# Side-chain replacements in an antibody Fv against a helix-turn-helix protein

The target is a DNA-binding helix-turn-helix protein from Bacteroidales.

Target sequence: MFIFAHTINKQMEQMTKKNCQNRIRVVLADKQITNRWLADQMGVTDMTVSRWKTNKIQPSMSQFVEIARLLQVDIKDLLEVDFNKNGVFSTNNN

Starting Fv, numbered sequentially along each chain: VH: QVQLVQSGAEVKKPGASVKVSCKAFGYIATWGLMHWVRQAPGQGLEWVGWIHLTEGNTNYAQKFQGRVTMTRDTSISTAYMELSRLRSDDTAVYYCARAGLFHLGLAIWGQGTMVTVSS VL: DIQMTQSPSSVSASVGDRVTIACRASESISNDLNWYQQRPGKAPQLLIYAASKLQSGVPSRFSGSGSGTDFTLTINSLQPEDFATYYCQQYRSVPLTFGGGTKLEIK

Here is the predicted structure of the unmutated complex.
Amino acid sequence: MFIFAHTINKQMEQMTKKNCQNRIRVVLADKQITNRWLADQMGVTDMTVSRWKTNKIQPSMSQFVEIARLLQVDIKDLLEVDFNKNGVFSTNNN
Amino acid sequence: QVQLVQSGAEVKKPGASVKVSCKAFGYIATWGLMHWVRQAPGQGLEWVGWIHLTEGNTNYAQKFQGRVTMTRDTSISTAYMELSRLRSDDTAVYYCARAGLFHLGLAIWGQGTMVTVSS
Amino acid sequence: DIQMTQSPSSVSASVGDRVTIACRASESISNDLNWYQQRPGKAPQLLIYAASKLQSGVPSRFSGSGSGTDFTLTINSLQPEDFATYYCQQYRSVPLTFGGGTKLEIK
């Protein structure tokens, strides 16, 4: 039980990490938008935008909506989601 | 496309206050920084400060600190600059200006508001 | 505060001439420099951002160069509508500061 639960938690953390990546860096580069422009629009620091771009931290959900609007993209274009063709979690409580 | 439309000319006496408005139309009109820049007759451009239209925080040039107040009303997409204790050397055209999309050049300017301070 | 020095303060030139305007920052501003054109009685218009990048709708006869402290606006083959005042402006740090302007006059 405890060993199995620990393994499941580790796998969930890895999938959550993978499933919570943003594409802000890719979108900013594609549109040639500076960190400073986005920071000014969002009312945050250049460091905050840099940490978003490197996925060190994530914007809040409301910030994702604002970023999508400001960058003129669909919010899904800011998300990198991979539900993994081979990595489905099992949560069997048997 | 974003447009900025400013309030009309003002004539004031020394010691009075003036409040200039800047209404924004178009995409992202309520986001980002609104800058205020002034130009005395025959002189160059001078930055007064900015206000963040969403957050409401401000940054003023030191020479205006204590005399300028910038505010906004997001419900009508309008920014305001109020300058108090006017003196004759505050006579100038006051512009609102902001960045457009994707870079920090001030691409969008209001038409200017002439403020004349005279006895 | 970062001081911006423009030279010359005025230039007389003829249609078809090539003109250069210099702008110097009191400390490095990397490429955080804008150039504006202002015609009499009008608001400034952005020409160049990030020292060298042309604003949309600005004719290709305008170009900007430089980085750090020394910057140049060049106008190739002057047209009648180019006789105006030109300002550089740094946006590296607040307070934002403008050069004193360069008035370009017809000879």

All structures and changes in binding described here are computed, and none has been confirmed by measurement.

## Step 1: tryptophan in place of light-chain Tyr91

Tryptophan replaces light-chain Tyr91, and the predicted verdict is a loss. The tyrosine hydrogen-bonds to target Arg36 through its backbone, which tryptophan could also do. Bulk may be the problem, but the variant cannot be placed reliably on the target. The starting design remains the current lead, which changes only when a variant outranks it.

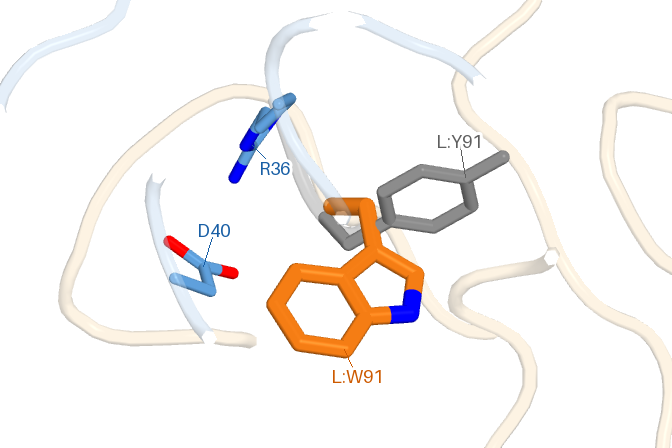
Tryptophan (orange) in place of light-chain Tyr91 (gray), overlaid on the earlier pose, with target Arg36 and Asp40 (blue). The close-ups each come from a single predicted structure, whose polar contacts are dashed; only those that persist from model to model count as bonds in the text.

## Step 2: arginine in place of heavy-chain Phe102

Against the current lead, arginine in place of heavy-chain Phe102 is predicted to be worse. The phenylalanine nestles against target Ile33, Trp37, Leu71 and Gln72. Arginine's contacts are uncertain, but its charge probably suits this largely hydrophobic patch poorly.

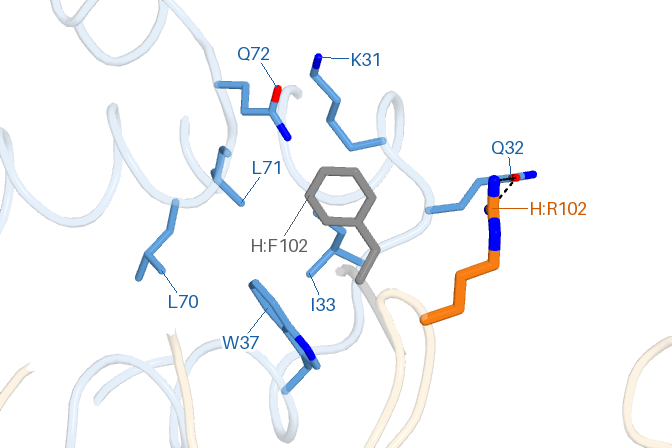
Arginine in place of heavy-chain Phe102, with target Ile33, Trp37, Leu71 and Gln72.

## Step 3: leucine in place of heavy-chain Ile28

Leucine in place of heavy-chain Ile28 is computed to be beneficial and joins the current lead. Both side chains only graze target Gln41 and Leu70, so the contacts do not explain the gain.

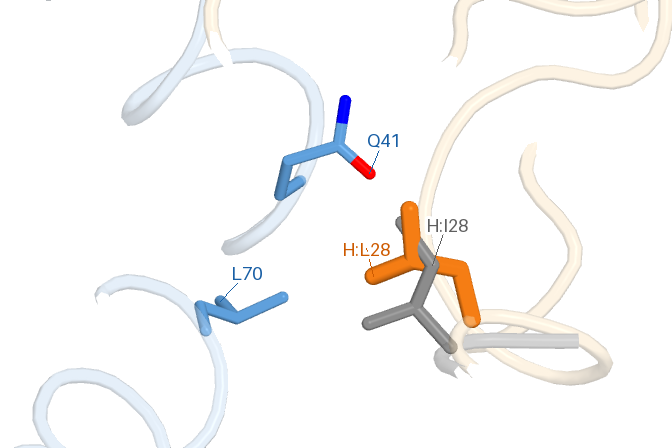
Leucine in place of heavy-chain Ile28, with target Gln41 and Leu70.

## Step 4: tyrosine in place of light-chain Val94

Tyrosine replaces light-chain Val94, for a predicted loss. Valine makes no consistent contact with the target and the variant's pose is unclear, leaving the cause open.

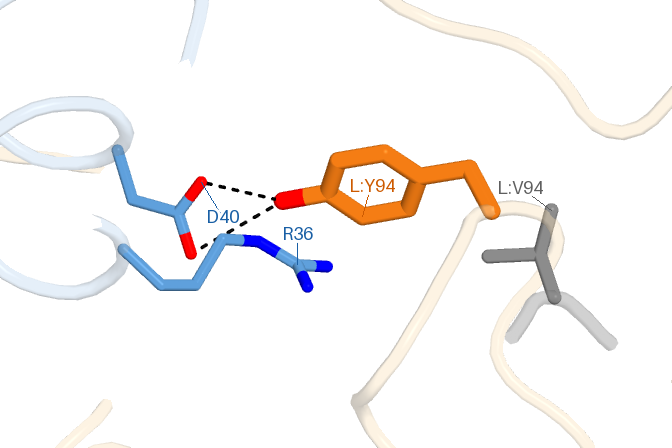
Tyrosine in place of light-chain Val94, with target Arg36 and Asp40.

## Step 5: alanine in place of heavy-chain Gly100

With alanine in place of heavy-chain Gly100, modelled binding is far worse than the current lead's. This CDR-H3 glycine forms a backbone hydrogen bond to target Trp37. The variant has no dependable pose, but even a methyl group may disturb the loop shape behind that bond.

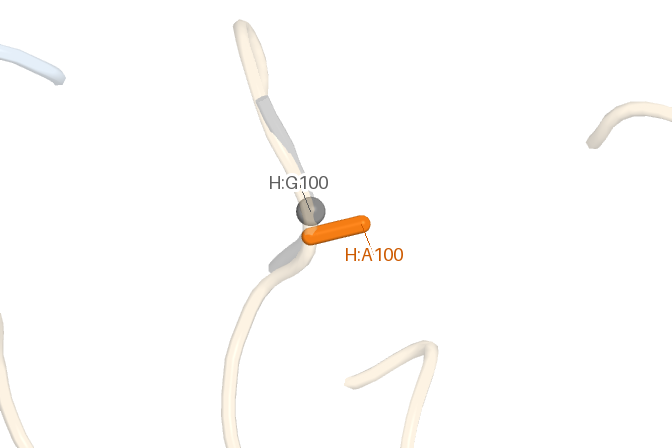
Alanine in place of heavy-chain Gly100, with no target residue near enough to draw.

## Step 6: threonine in place of heavy-chain Phe102

Threonine in place of heavy-chain Phe102 is predicted to be highly detrimental. Its contacts are unresolved, but a short, polar side chain probably cannot cover target Ile33, Trp37 and Leu71 as the ring does.

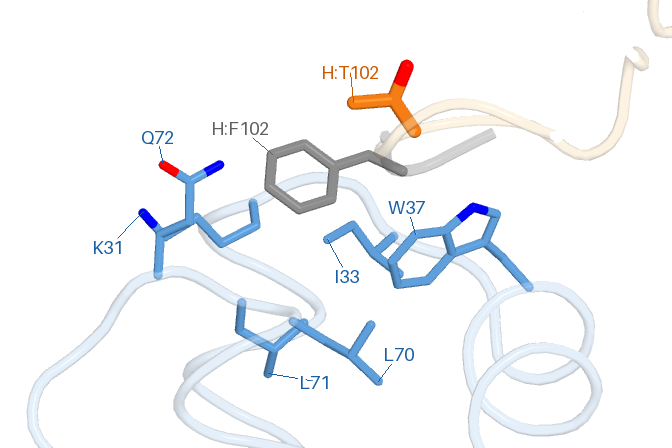
Threonine in place of heavy-chain Phe102, with target Ile33, Trp37 and Leu71.

## Step 7: phenylalanine in place of heavy-chain Trp31

Phenylalanine replaces heavy-chain Trp31, and the computed verdict is a loss. In the current lead, this CDR-H1 tryptophan rests on target Arg69 and Leu70. Phenylalanine is smaller and has no polar group. Either could matter, though its placement is too uncertain to tell.

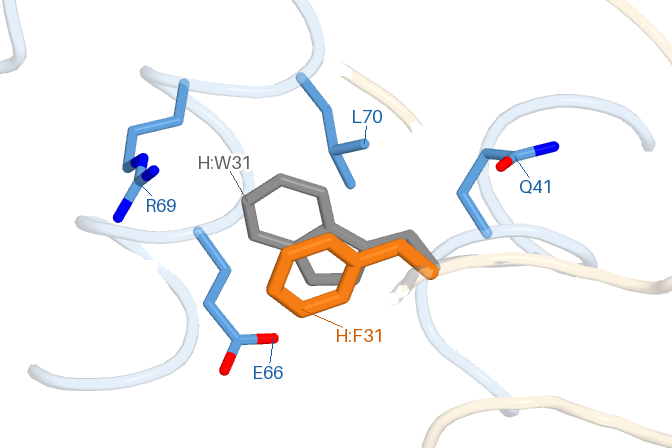
Phenylalanine in place of heavy-chain Trp31, overlaid on the earlier pose, with target Glu66, Arg69 and Leu70.

## Step 8: tryptophan in place of heavy-chain His103

Relative to the current lead, tryptophan in place of heavy-chain His103 is predicted to be far worse. Histidine only brushes target Trp37. The larger ring may crowd CDR-H3, but there is no trustworthy pose to show it.

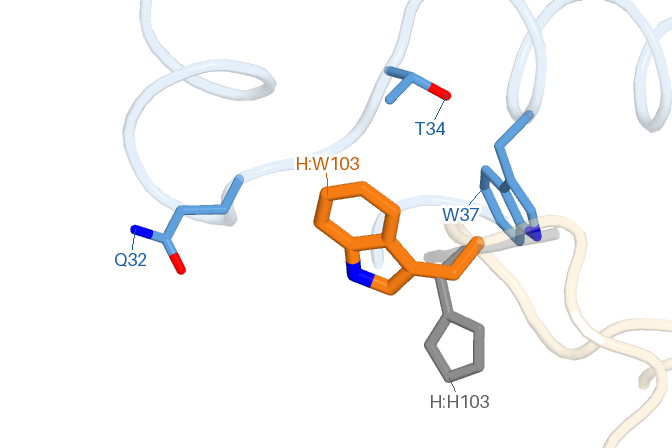
Tryptophan in place of heavy-chain His103, overlaid on the earlier pose, with target Gln32, Thr34 and Trp37.

## Step 9: serine in place of heavy-chain Arg98, leucine in place of light-chain Arg92

Serine in place of heavy-chain Arg98, with leucine in place of light-chain Arg92, is modelled as strongly detrimental. Arg98 hydrogen-bonds to target Gln41, while Arg92 hardly meets target Arg36. Serine is probably too short to keep the bond, but the new contacts are unknown and neither replacement is tested alone.

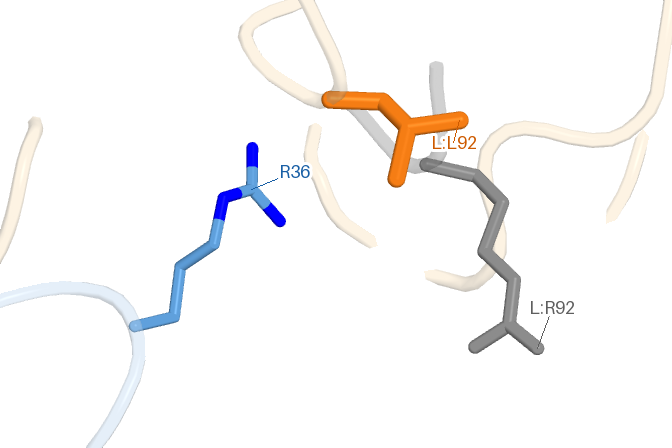
Leucine in place of light-chain Arg92, with target Arg36.

## Step 10: aspartate in place of heavy-chain Tyr27

Aspartate replaces heavy-chain Tyr27, giving a predicted loss. The tyrosine hydrogen-bonds to the backbone of target Arg69. Aspartate cannot be located with confidence and may be too short to reach the target.

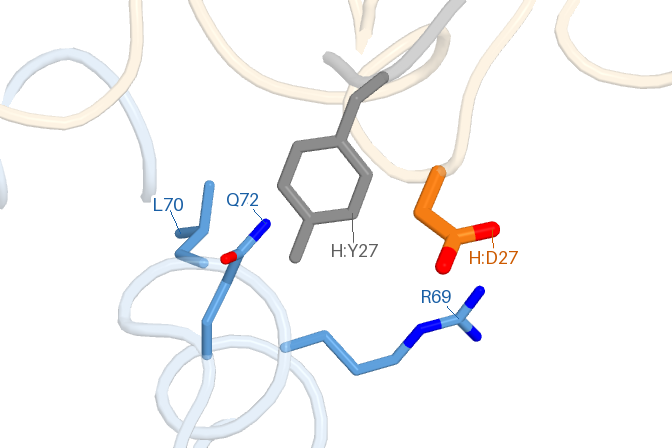
Aspartate in place of heavy-chain Tyr27, with target Arg69, Leu70 and Gln72.

## Step 11: tyrosine in place of heavy-chain Trp31

Tyrosine in place of heavy-chain Trp31 gives better computed binding than the current lead and is carried forward. Where tryptophan lies against target Arg69 and Leu70, tyrosine lies against Glu66 and Leu70 and hydrogen-bonds to Glu66. Since phenylalanine fares worse here, the hydroxyl is the likely advantage.

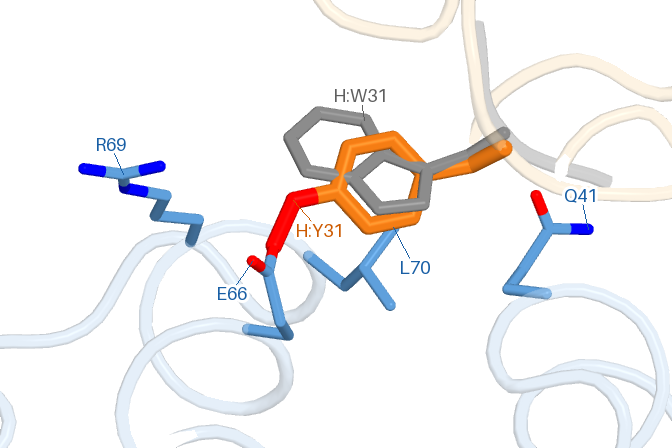
Tyrosine in place of heavy-chain Trp31, with target Glu66, Arg69 and Leu70.

## Step 12: lysine in place of heavy-chain Leu28, glycine in place of light-chain Arg92

Lysine in place of heavy-chain Leu28, with glycine in place of light-chain Arg92, is predicted to be severely detrimental. Leu28 only skims target Gln41 and Leu70, as Arg92 does target Arg36. With the variant's pose unsettled, such light contacts neither explain the drop nor single out one replacement.

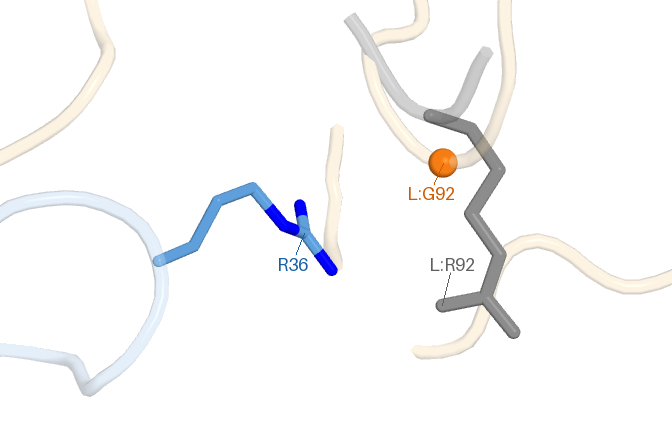
Glycine in place of light-chain Arg92, with target Arg36.

## Step 13: asparagine in place of heavy-chain Gly100

Asparagine replaces heavy-chain Gly100, and the predicted loss is large. As with alanine, no reliable pose emerges. Both results suggest that the backbone needs glycine's flexibility or small size to bond with target Trp37.

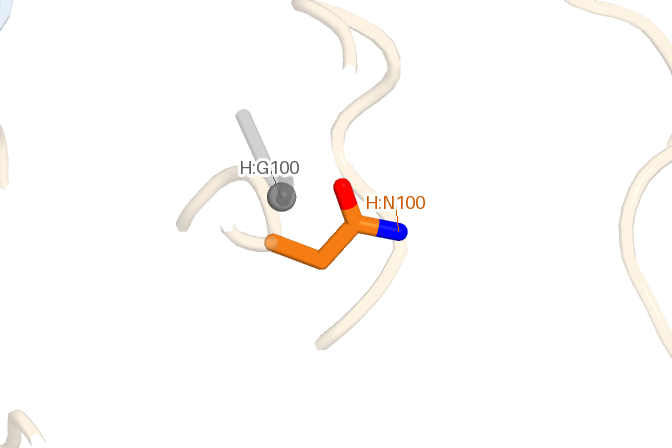
Asparagine in place of heavy-chain Gly100, with no target residue near enough to draw.

## Step 14: phenylalanine in place of heavy-chain Tyr27

Phenylalanine in place of heavy-chain Tyr27 is modelled as better than the current lead and is kept. The hydrogen bond to the backbone of target Arg69 disappears, but the ring still leans on that residue. Taken with the aspartate result, this suggests that the ring matters more than the bond.

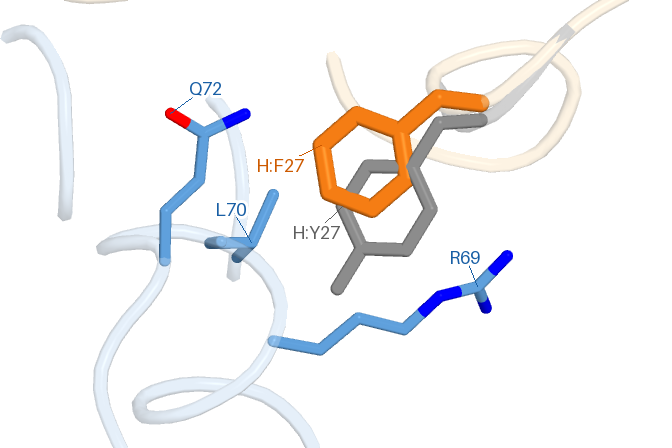
Phenylalanine in place of heavy-chain Tyr27, with target Arg69, Leu70 and Gln72.

## Step 15: serine in place of heavy-chain Gly32

Serine in place of heavy-chain Gly32 is computed to be highly detrimental. The glycine shares a backbone-to-backbone hydrogen bond with target Gln41. A side chain may obstruct this close approach, although the variant's geometry is in doubt.

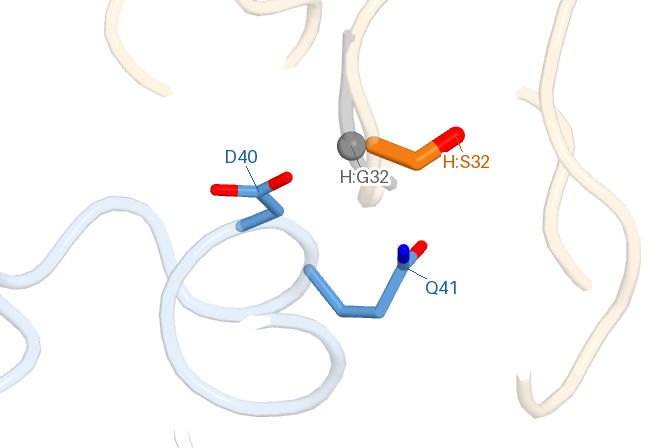
Serine in place of heavy-chain Gly32, overlaid on the earlier pose, with target Asp40 and Gln41.

## Step 16: methionine in place of heavy-chain Phe102 and light-chain Arg92

Methionines replace heavy-chain Phe102 and light-chain Arg92, for a large predicted loss. Phe102 covers the hydrophobic patch around target Trp37, whereas Arg92 has only glancing contact with target Arg36. Losing the ring would fit the earlier results, but the new contacts are unresolved and the two effects cannot be separated.

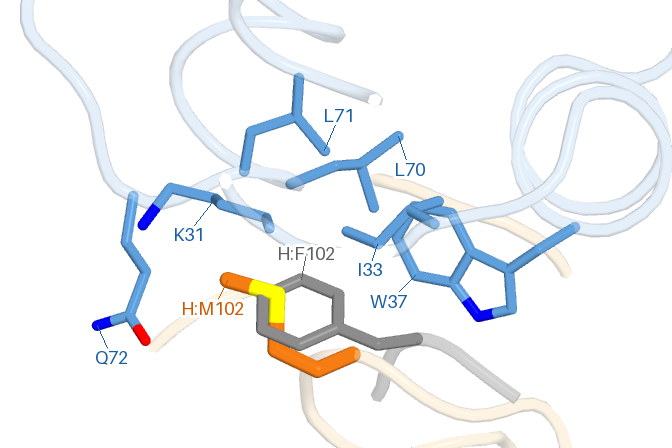
Methionine in place of heavy-chain Phe102, with target Ile33, Trp37 and Leu71.

## Step 17: aspartate in place of heavy-chain Phe27, histidine in place of heavy-chain Tyr31

With aspartate in place of heavy-chain Phe27 and histidine in place of heavy-chain Tyr31, expected binding is far worse than the current lead's. Aspartate gives up the contact with target Arg69. Histidine keeps tyrosine's packing against target Glu66 and Leu70 and hydrogen-bonds to Glu66, a bond missing from the current lead's model.

Elsewhere, heavy-chain Arg98 loses its bond to target Gln41, and heavy-chain Leu101 comes off target Trp37. The pair thus seems to unsettle the wider interface.

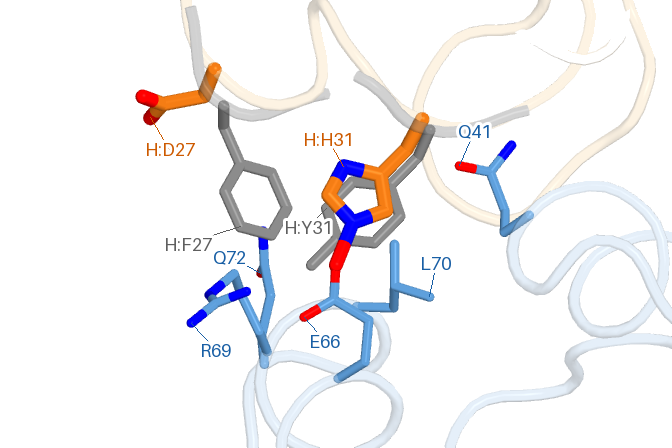
Aspartate and histidine in place of heavy-chain Phe27 and Tyr31, with target Glu66, Arg69 and Leu70.

## Step 18: asparagine in place of heavy-chain Glu55, tyrosine in place of light-chain Val94

Asparagine in place of heavy-chain Glu55, with tyrosine in place of light-chain Val94, is predicted to be beneficial, and both are kept. Glutamate sits against target Gly43, which asparagine scarcely reaches. Tyrosine hydrogen-bonds to target Arg36, where valine has no lasting contact. That bond may help, but the same tyrosine alone is a loss on an earlier lead in step 4, so neither replacement can take sole credit.

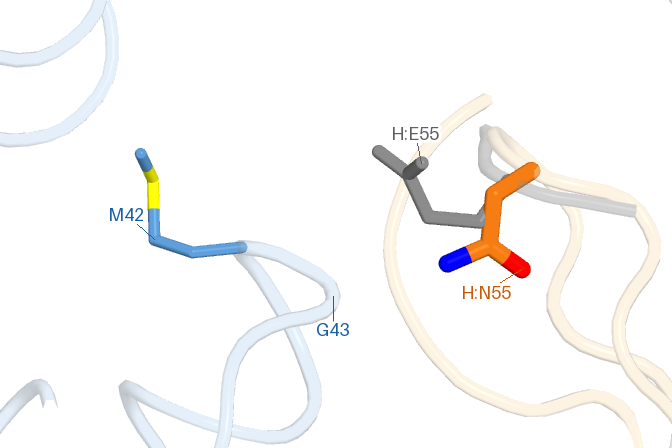
Asparagine in place of heavy-chain Glu55, with target Met42 and Gly43.

## The resulting design

The best design carries heavy-chain Phe27, Leu28, Tyr31 and Asn55 and light-chain Tyr94. It is predicted to bind far better than the start, and its interface is modelled with moderate confidence.

Final Fv: VH: QVQLVQSGAEVKKPGASVKVSCKAFGFLATYGLMHWVRQAPGQGLEWVGWIHLTNGNTNYAQKFQGRVTMTRDTSISTAYMELSRLRSDDTAVYYCARAGLFHLGLAIWGQGTMVTVSS VL: DIQMTQSPSSVSASVGDRVTIACRASESISNDLNWYQQRPGKAPQLLIYAASKLQSGVPSRFSGSGSGTDFTLTINSLQPEDFATYYCQQYRSYPLTFGGGTKLEIK

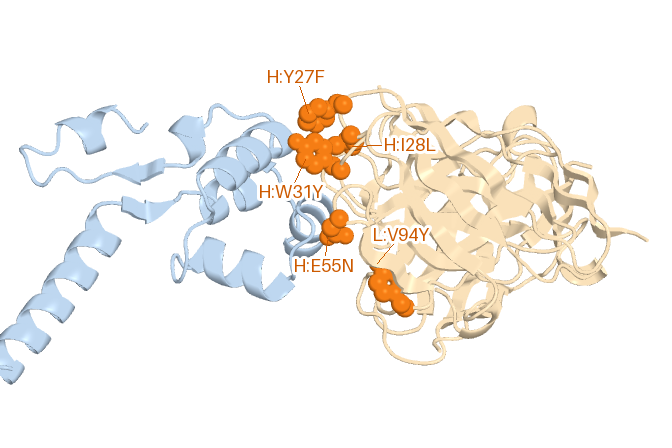
The final complex, with the target pale blue, the binder pale orange and side chains that differ from the start as orange spheres.

## What this target wants from a binder

The predictions favor hydrophobic CDR-H3 side chains around target Trp37. Heavy-chain Leu101, Phe102 and Leu104 all pack there, and every variant lacking the Phe102 ring ranks lower. In CDR-H1, they favor phenylalanine at heavy-chain position 27 against target Arg69, leucine at 28, and tyrosine at 31, which in the final model hydrogen-bonds to target Glu66 and Arg69.

Polar contacts complete the modelled interface. Heavy-chain Arg98 bonds to target Gln41, and heavy-chain His52 to the backbone of target Asp40 and Gly43. Light-chain Tyr94 and the backbone of light-chain Tyr91 both bond to target Arg36, though Tyr94 is favored only in the design that also has heavy-chain Asn55.

The predictions argue against adding side chains at heavy-chain Gly32 or Gly100, placing tryptophan at heavy-chain 103 or light-chain 91, and putting aspartate at heavy-chain 27. Light-chain Arg92 is also safer left alone, although it is only ever replaced alongside another residue.